# Substitutions in a minibinder against a Katanobacteria response regulator receiver protein

The target is a response regulator receiver protein from Katanobacteria, possibly a single domain of a longer chain.

Target sequence: MTKKCILIIEDEPDILMLYKEFLAGAGFDVTTATNGEEGLTKIQEKKYDLILMDVMMPKVDGLGVLQTLKDAGKKIPTIVMLSNLSHDEAVKEALALGAKDYVIKSEVNPDQLLEKIKKYLD

The site centres on a target helix where Ile15, Leu18 and Phe22 lie among the acidic Asp14 and Glu21. Nearby are loop residues Glu12 and Asn84 and the stretch from Ile104 to Asp111. A 68-residue minibinder meets this surface with two helices.

Starting binder: MSRAERRQQIKLNRQRIILATYLIEAKQEELRRDPGAARRILREIRTLQEIRGRFVAKFIRDVRLYLA

Modelled complex:
């Protein structure tokens, strides 16, 4: 099996389905989670080559996931934040907590998103 | 919702519509190559069309509010 494994953490079902279909069609092995708590559980159960995580989620939000991983004292997996938020402080906080990159969803088209994802899988 | 936030929401939903359309077209091509899987592929297309329809409805609503 040469497929890279991606975890998508996104609470909106339609958006999650689009990303799942997009990444599966591009040749990735895709696992999904609908909130930060489920995401943390799946991160503990399996090693992923990349994690795509929305910031705004119920229960544990994306910054909360990053904070939890940092507090656990283990190496942070490769996490790219996908967000509607464009605030410089949110970007700084996510990166300080160990996120690899931060993408504003409204500013990238599908080809640009795929390009970014491939960058972090190589 | 501010006017700037509504504009950002419009852009976001436009990107989602573009992605859904891309996926539908890819599935239509898959159907041409593999008619033996037609029932599954057509079901997947219908699901994507329903998802796209919901984003189109949100997009239209947001544009109307933005221009009002």
């Amino acid at each position: 099996m040469t497929k890279k494994c991606i975890l998508i953490i996104e609470d909106e079902p339609d958006i999650l389905m689009l990303y799942k279909e997009f990444l599966a069609g591009a040749g990735f092995d895709v696992t999904t989670a609908t909130n930060g708590e489920e995401g943390l559980t799946k991160i503990q159960e399996k090693k992923y080559d990349l994690i795509l995580m929305d910031v705004m989620m119920p229960k544990v939000d994306g910054l909360g996931v990053l904070q939890t991983l940092k507090d656990a004292g283990k190496k942070i997996p490769t996490i790219v934040m996908l967000s509607n938020l464009s605030h410089d402080e949110a970007v700084k906080e996510a990166l300080a907590l160990g996120a690899k990159d931060y993408v504003i969803k409204s500013e990238v088209n599908p080809d640009q998103l795929l390009e970014k994802i491939k960058k972090y899988l190589d | 919702m501010s006017r700037a936030e509504r504009r950002q929401q419009i852009k976001l939903n436009r990107q989602r519509i573009i992605l859904a359309t891309y996926l539908i077209e890819a599935k239509q091509e898959e159907l041409r190559r593999d008619p033996g899987a037609a029932r599954r592929i057509l079901r997947e297309i219908r699901t994507l069309q329903e998802i796209r329809g919901r984003f189109v409805a949100k997009f239209i609503r947001d544009v109307r509010l933005y221009l009002a």

Every structure and effect described here is computed by a predictive model, and none is measured. Each trial is compared with the parent sequence, meaning the best design so far.

## Trial 1: L19E

From what the model says, L19E likely diminishes binding sharply. Binder Leu19, in helix 1, rests against target Leu18, Phe22 and Pro110, whereas the variant cannot be placed reliably. Burying a carboxylate among these nonpolar groups is probably too costly, and leucine stays.

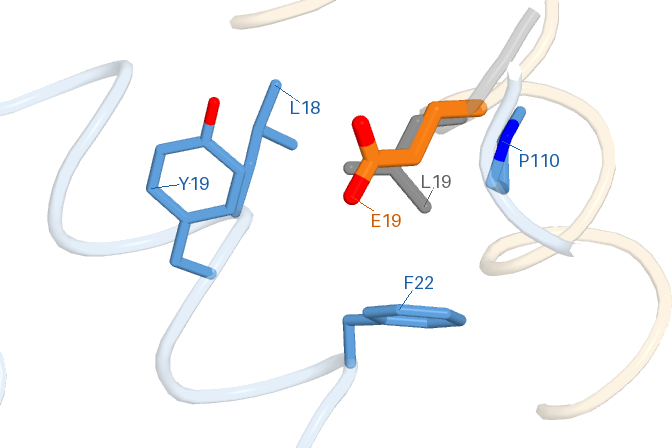
L19E overlaid on the parent's pose near target Leu18, Tyr19, Phe22 and Pro110, with the old side chain gray, the new one orange and target residues blue. Throughout, dashed lines are the polar contacts of just the one model drawn; the description keeps to bonds found in a majority of the models.

## Trial 2: F55T

The F55T variant's predicted engagement with the target likely remains steady. In binder helix 2, Phe55 covers target Asp14, Ile15 and Leu18, while the smaller threonine makes no lasting contact. Binder Leu12 also leaves target Ser106, but a new salt bridge from binder Arg16 to target Glu12 may compensate. The parent sequence is kept.

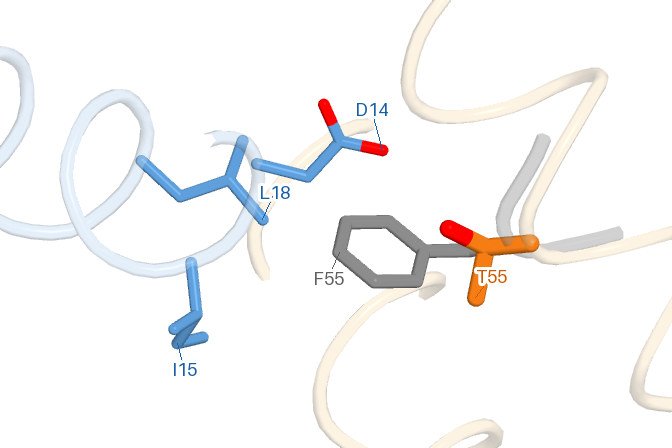
F55T beside target Asp14, Ile15 and Leu18.

## Trial 3: R54M

If the binder takes on R54M, its engagement with the target is predicted to be impaired. Arg54, in binder helix 2, forms a salt bridge with target Asp14. Neutral methionine cannot replace that pairing, which may be why the model finds no dependable arrangement. Arginine stays.

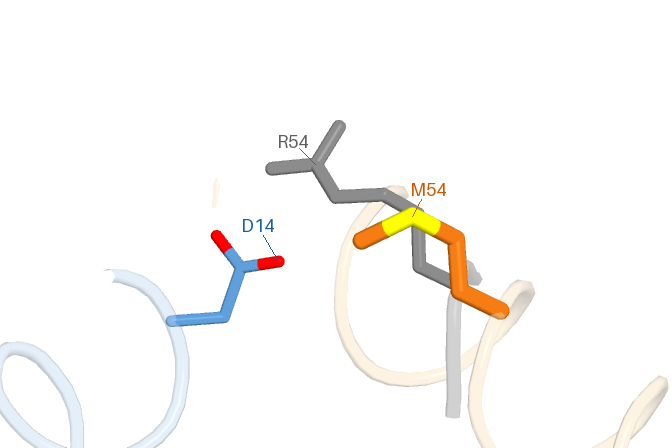
R54M beside target Asp14.

## Trial 4: Q15E

According to the model, Q15E likely has little effect on binding. Gln15, in binder helix 1, only grazes target Lys105, Ser106, Val108 and Asn109, so little seems lost when glutamate makes no persistent contact. Binder Arg16 gains contact with target Leu18, but the substitution is not kept.

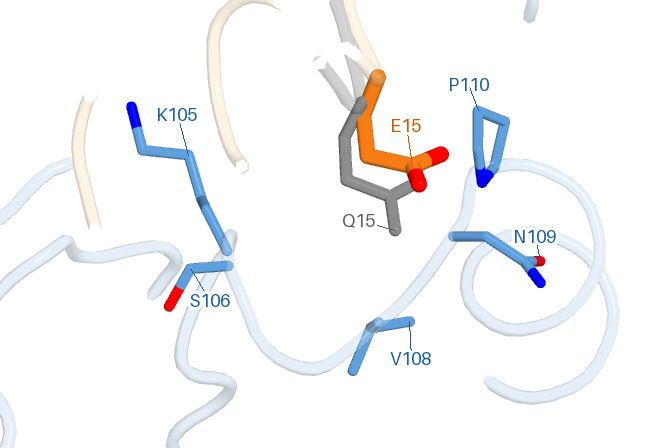
Q15E near target Lys105, Ser106, Val108, Asn109 and Pro110.

## Trial 5: K27Y

The K27Y variant's modelled engagement likely fades drastically. Lys27, in binder helix 1, pairs with target Glu21, and the tyrosine variant has no trustworthy docked position. Losing the charge, adding a bulky ring or both could be responsible. Lysine stays.

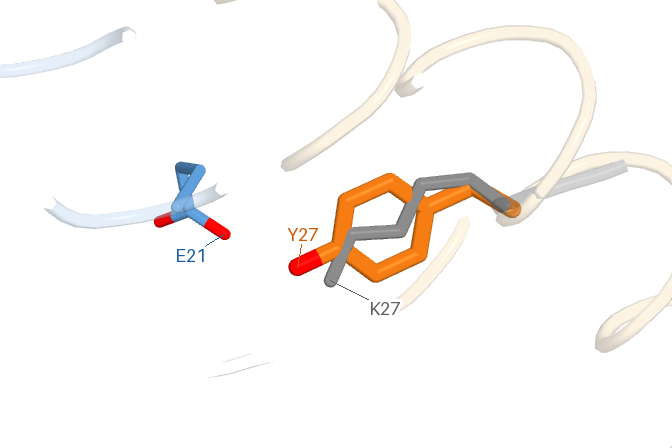
K27Y overlaid on the parent's pose beside target Glu21.

## Trial 6: L23I

With L23I, the binder's engagement is expected to be greatly enhanced. Both side chains pack from helix 1 against target Leu18, Glu21 and Phe22, and the only new feature is a like-charge approach of binder Glu44 to target Glu21. These contacts do not explain the gain, though isoleucine's branching may fit the surface better. This variant becomes the parent sequence.

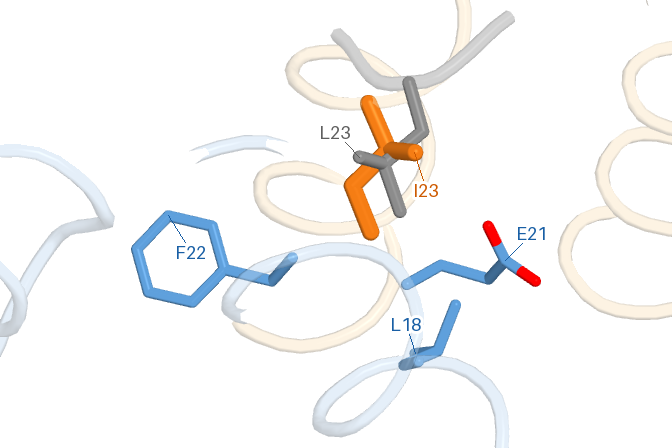
L23I against target Leu18, Glu21 and Phe22.

## Trial 7: Q28R

The model suggests that Q28R leaves binding about the same. Neither residue at this helix 1 position holds a contact with the target, so the added charge has no evident partner. Binder Gln8 loses its hydrogen bond to the backbone of target Asn84 without apparent cost. Gln28 is retained.

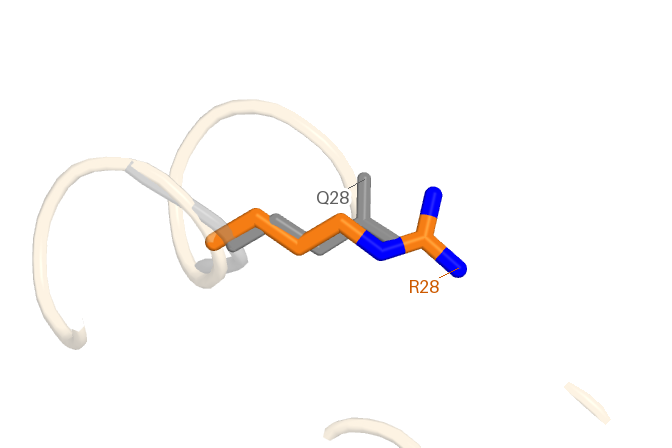
Q28R, with no target residue close enough to be drawn.

## Trial 8: R54H

The R54H variant's predicted engagement likely fades. Histidine, shorter and mostly neutral, only brushes target Asp14 where arginine forms a salt bridge. Binder Thr47 gains target Met17, but binder Phe55 loses Asp14 and binder Gln8 loses its bond to target Asn84. Together with R54M, this suggests a need for a long, positive side chain, and Arg54 stays.

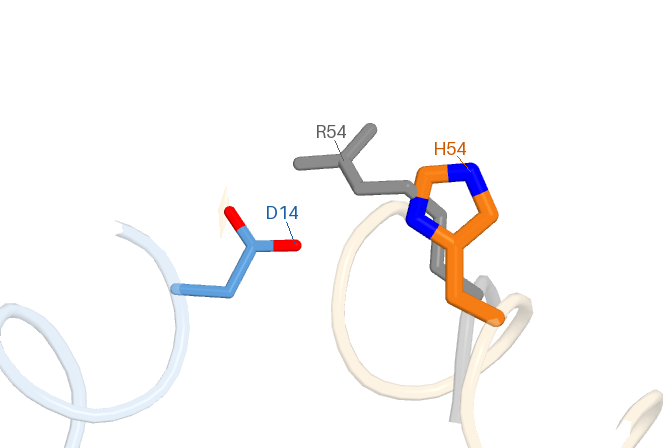
R54H beside target Asp14.

## Trial 9: Q15N

If the binder takes on Q15N, its modelled engagement will likely be impaired. In this parent sequence, binder Gln15 leans on target Ser106. Asparagine keeps that contact and adds hydrogen bonds to the backbone of target Lys105 and Ser106, so the contacts leave the decline unexplained. The substitution is dropped.

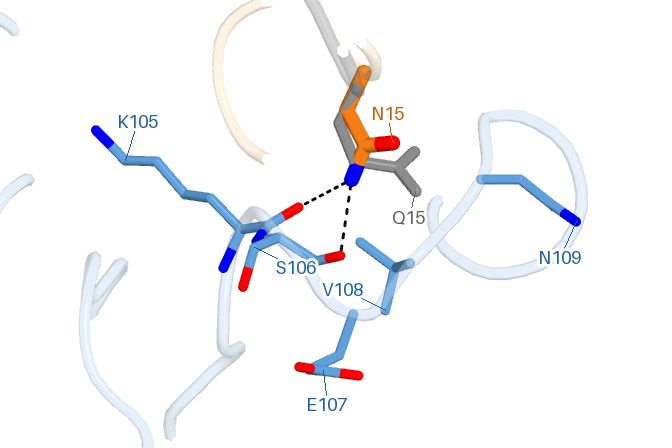
Q15N beside target Lys105, Ser106, Glu107, Val108 and Asn109.

## Trial 10: K58R

From what the model says, K58R likely makes little difference to binding. Lys58, in binder helix 2, has no stable partner, while arginine reaches a salt bridge with target Glu12. Binder Lys27 also packs against target Glu21. Competition from water may limit the new ion pair's value, and the parent sequence stands.

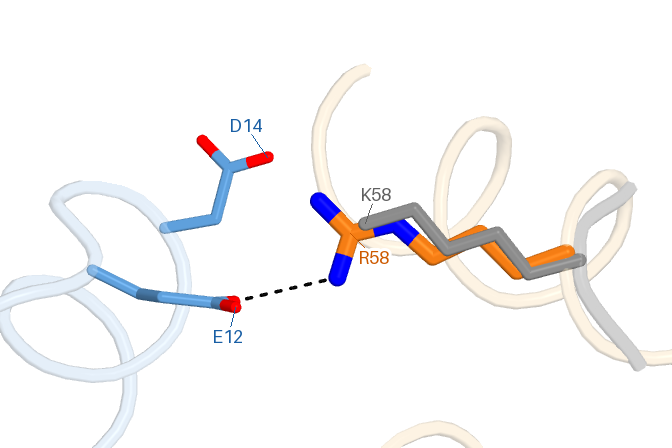
K58R near target Glu12 and Asp14.

## Trial 11: L48I

The L48I variant's computed engagement likely intensifies. Leu48, in binder helix 2, makes only glancing contact with target Leu18 and Glu21, whereas isoleucine sits against both. Binder Lys27 also gains packing on Glu21. A closer fit to the target helix is a plausible cause, and L23I/L48I becomes the parent sequence.

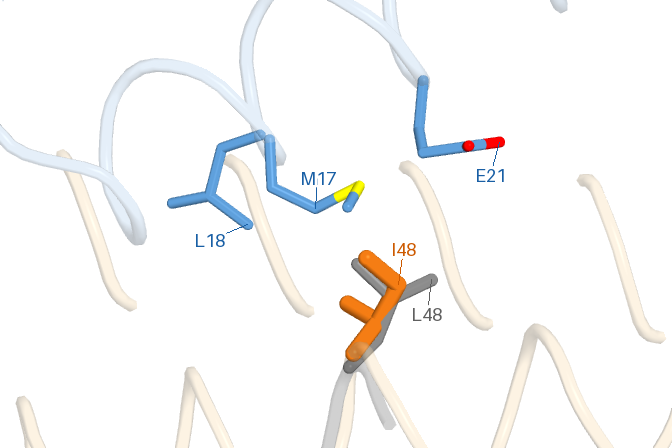
L48I beside target Met17, Leu18 and Glu21.

## Trial 12: L12M

With L12M, predicted engagement will likely be preserved. Leu12, in binder helix 1, touches target Asn84, Lys105 and Ser106, and methionine keeps only Asn84. Binder Gln8 loses target Leu85, while binder Arg16 no longer sits near the like charge of target Lys105. These changes may offset one another, and leucine stays.

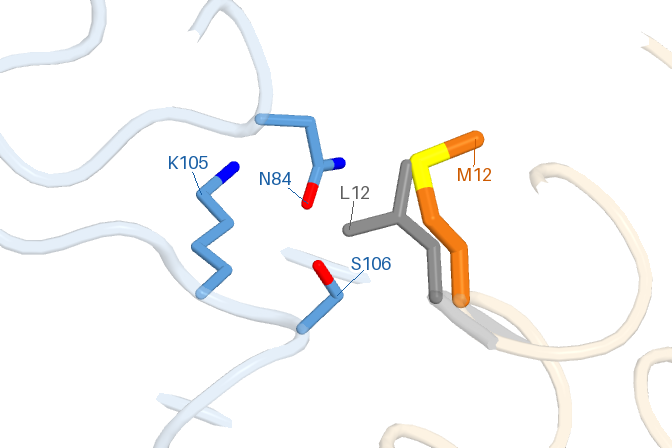
L12M near target Asn84, Lys105 and Ser106.

## Trial 13: R16M

The model indicates that R16M likely enhances binding. Arg16, in binder helix 1, packs on target Ile15 but brings positive charge close to target Lys105. Methionine removes that charge and covers both Ile15 and Leu18, and binder Ala20 now meets Leu18 too. This apparently outweighs the packing lost by binder Gln8, Leu12 and Lys27 on target Leu85, Ser106 and Glu21, respectively. L23I/L48I/R16M becomes the parent sequence.

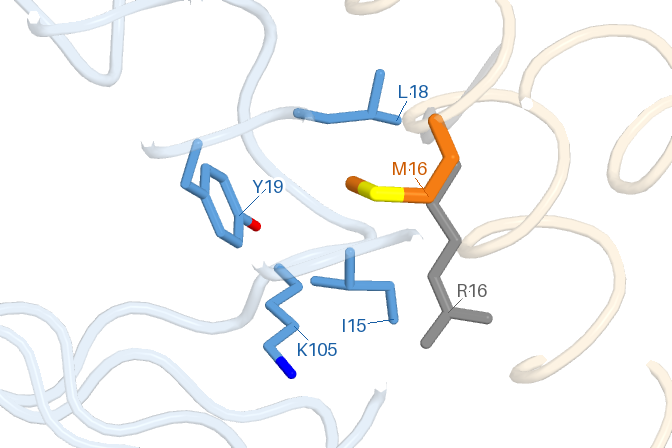
R16M near target Ile15, Leu18, Tyr19 and Lys105.

## Trial 14: A20R

The A20R variant's predicted engagement likely falls off steeply. Ala20, in binder helix 1, lies against target Leu18, and with arginine the model cannot settle on a complex. A long, charged side chain probably has no room in this nonpolar spot. Alanine stays.

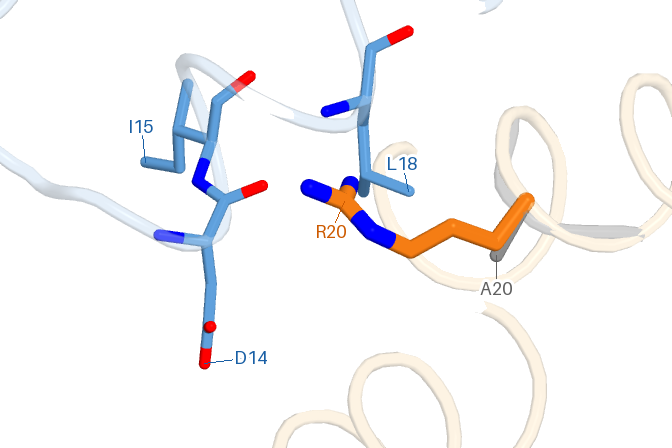
A20R overlaid on the parent's pose near target Asp14, Ile15 and Leu18.

## Trial 15: Q15N

If the current parent sequence takes on Q15N, its engagement is expected to be preserved. Like glutamine, binder Asn15 packs on target Ser106, and it adds hydrogen bonds to the backbone of target Lys105, Ser106 and Val108. The contrast with trial 9 suggests that context matters, but neither time do the extra bonds bring a predicted gain. Gln15 stays.

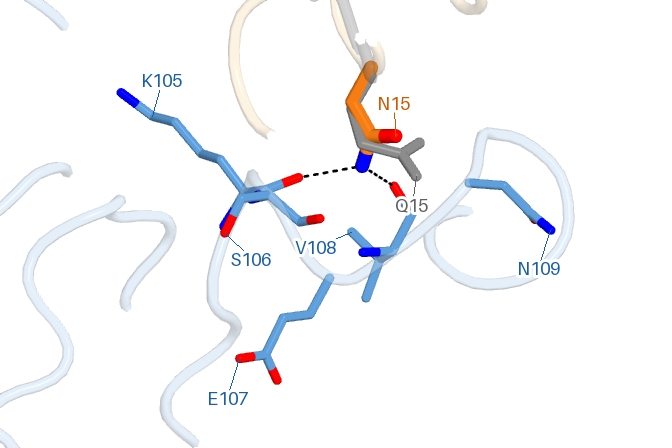
Q15N beside target Lys105, Ser106, Glu107, Val108 and Asn109.

## Trial 16: K11A

In the model, K11A likely has little effect on binding. Lys11, in binder helix 1, skims target Ser106 and Glu107, and alanine skims only Ser106. Such marginal contact seems to contribute little, and the parent sequence is unchanged.

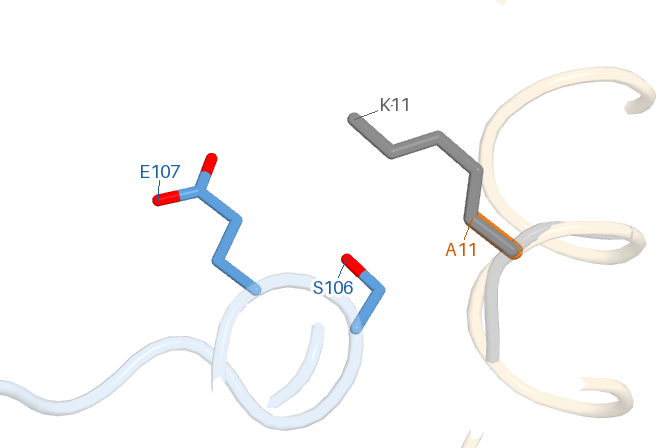
K11A near target Ser106 and Glu107.

## What this target wants from a binder

The best design is R16M/L23I/L48I, with a confidently modelled interface and predicted binding far better than that of the starting binder.

Final binder: MSRAERRQQIKLNRQMIILATYIIEAKQEELRRDPGAARRILREIRTIQEIRGRFVAKFIRDVRLYLA

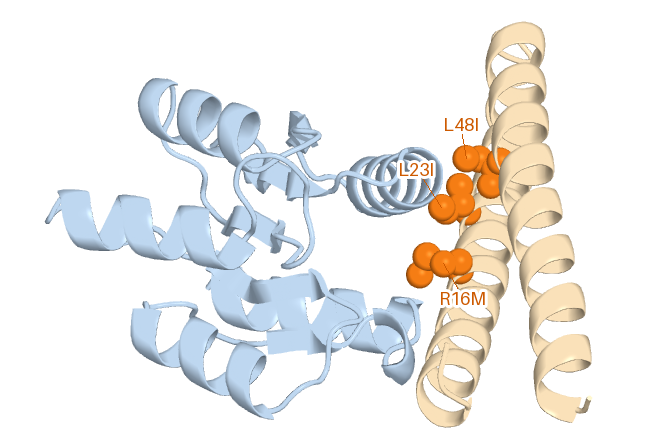
The final complex, with the target pale blue, the binder pale orange and the side chains that differ from the start as orange spheres.

The predictions favor close nonpolar packing around target Leu18 and its neighbours Ile15 and Phe22. On the binder, that means leucine at 19, isoleucine at 23 and 48, methionine at 16 and a small residue such as alanine at 20. Binder Ile18, Tyr22 and Ile51 extend this surface but are not varied here, and Phe55 joins it yet appears replaceable.

They also favor long, positive side chains facing the target helix's acids, with binder Arg54 paired to Asp14 and binder Lys27 to Glu21. The changes to avoid are removing either pairing, putting charge at binder position 19 and crowding position 20. Methionine is preferred to arginine at 16, near target Lys105. The substitutions tried at binder positions 11, 12, 15, 28 and 58 bring no predicted gain, even when they add hydrogen bonds or a salt bridge.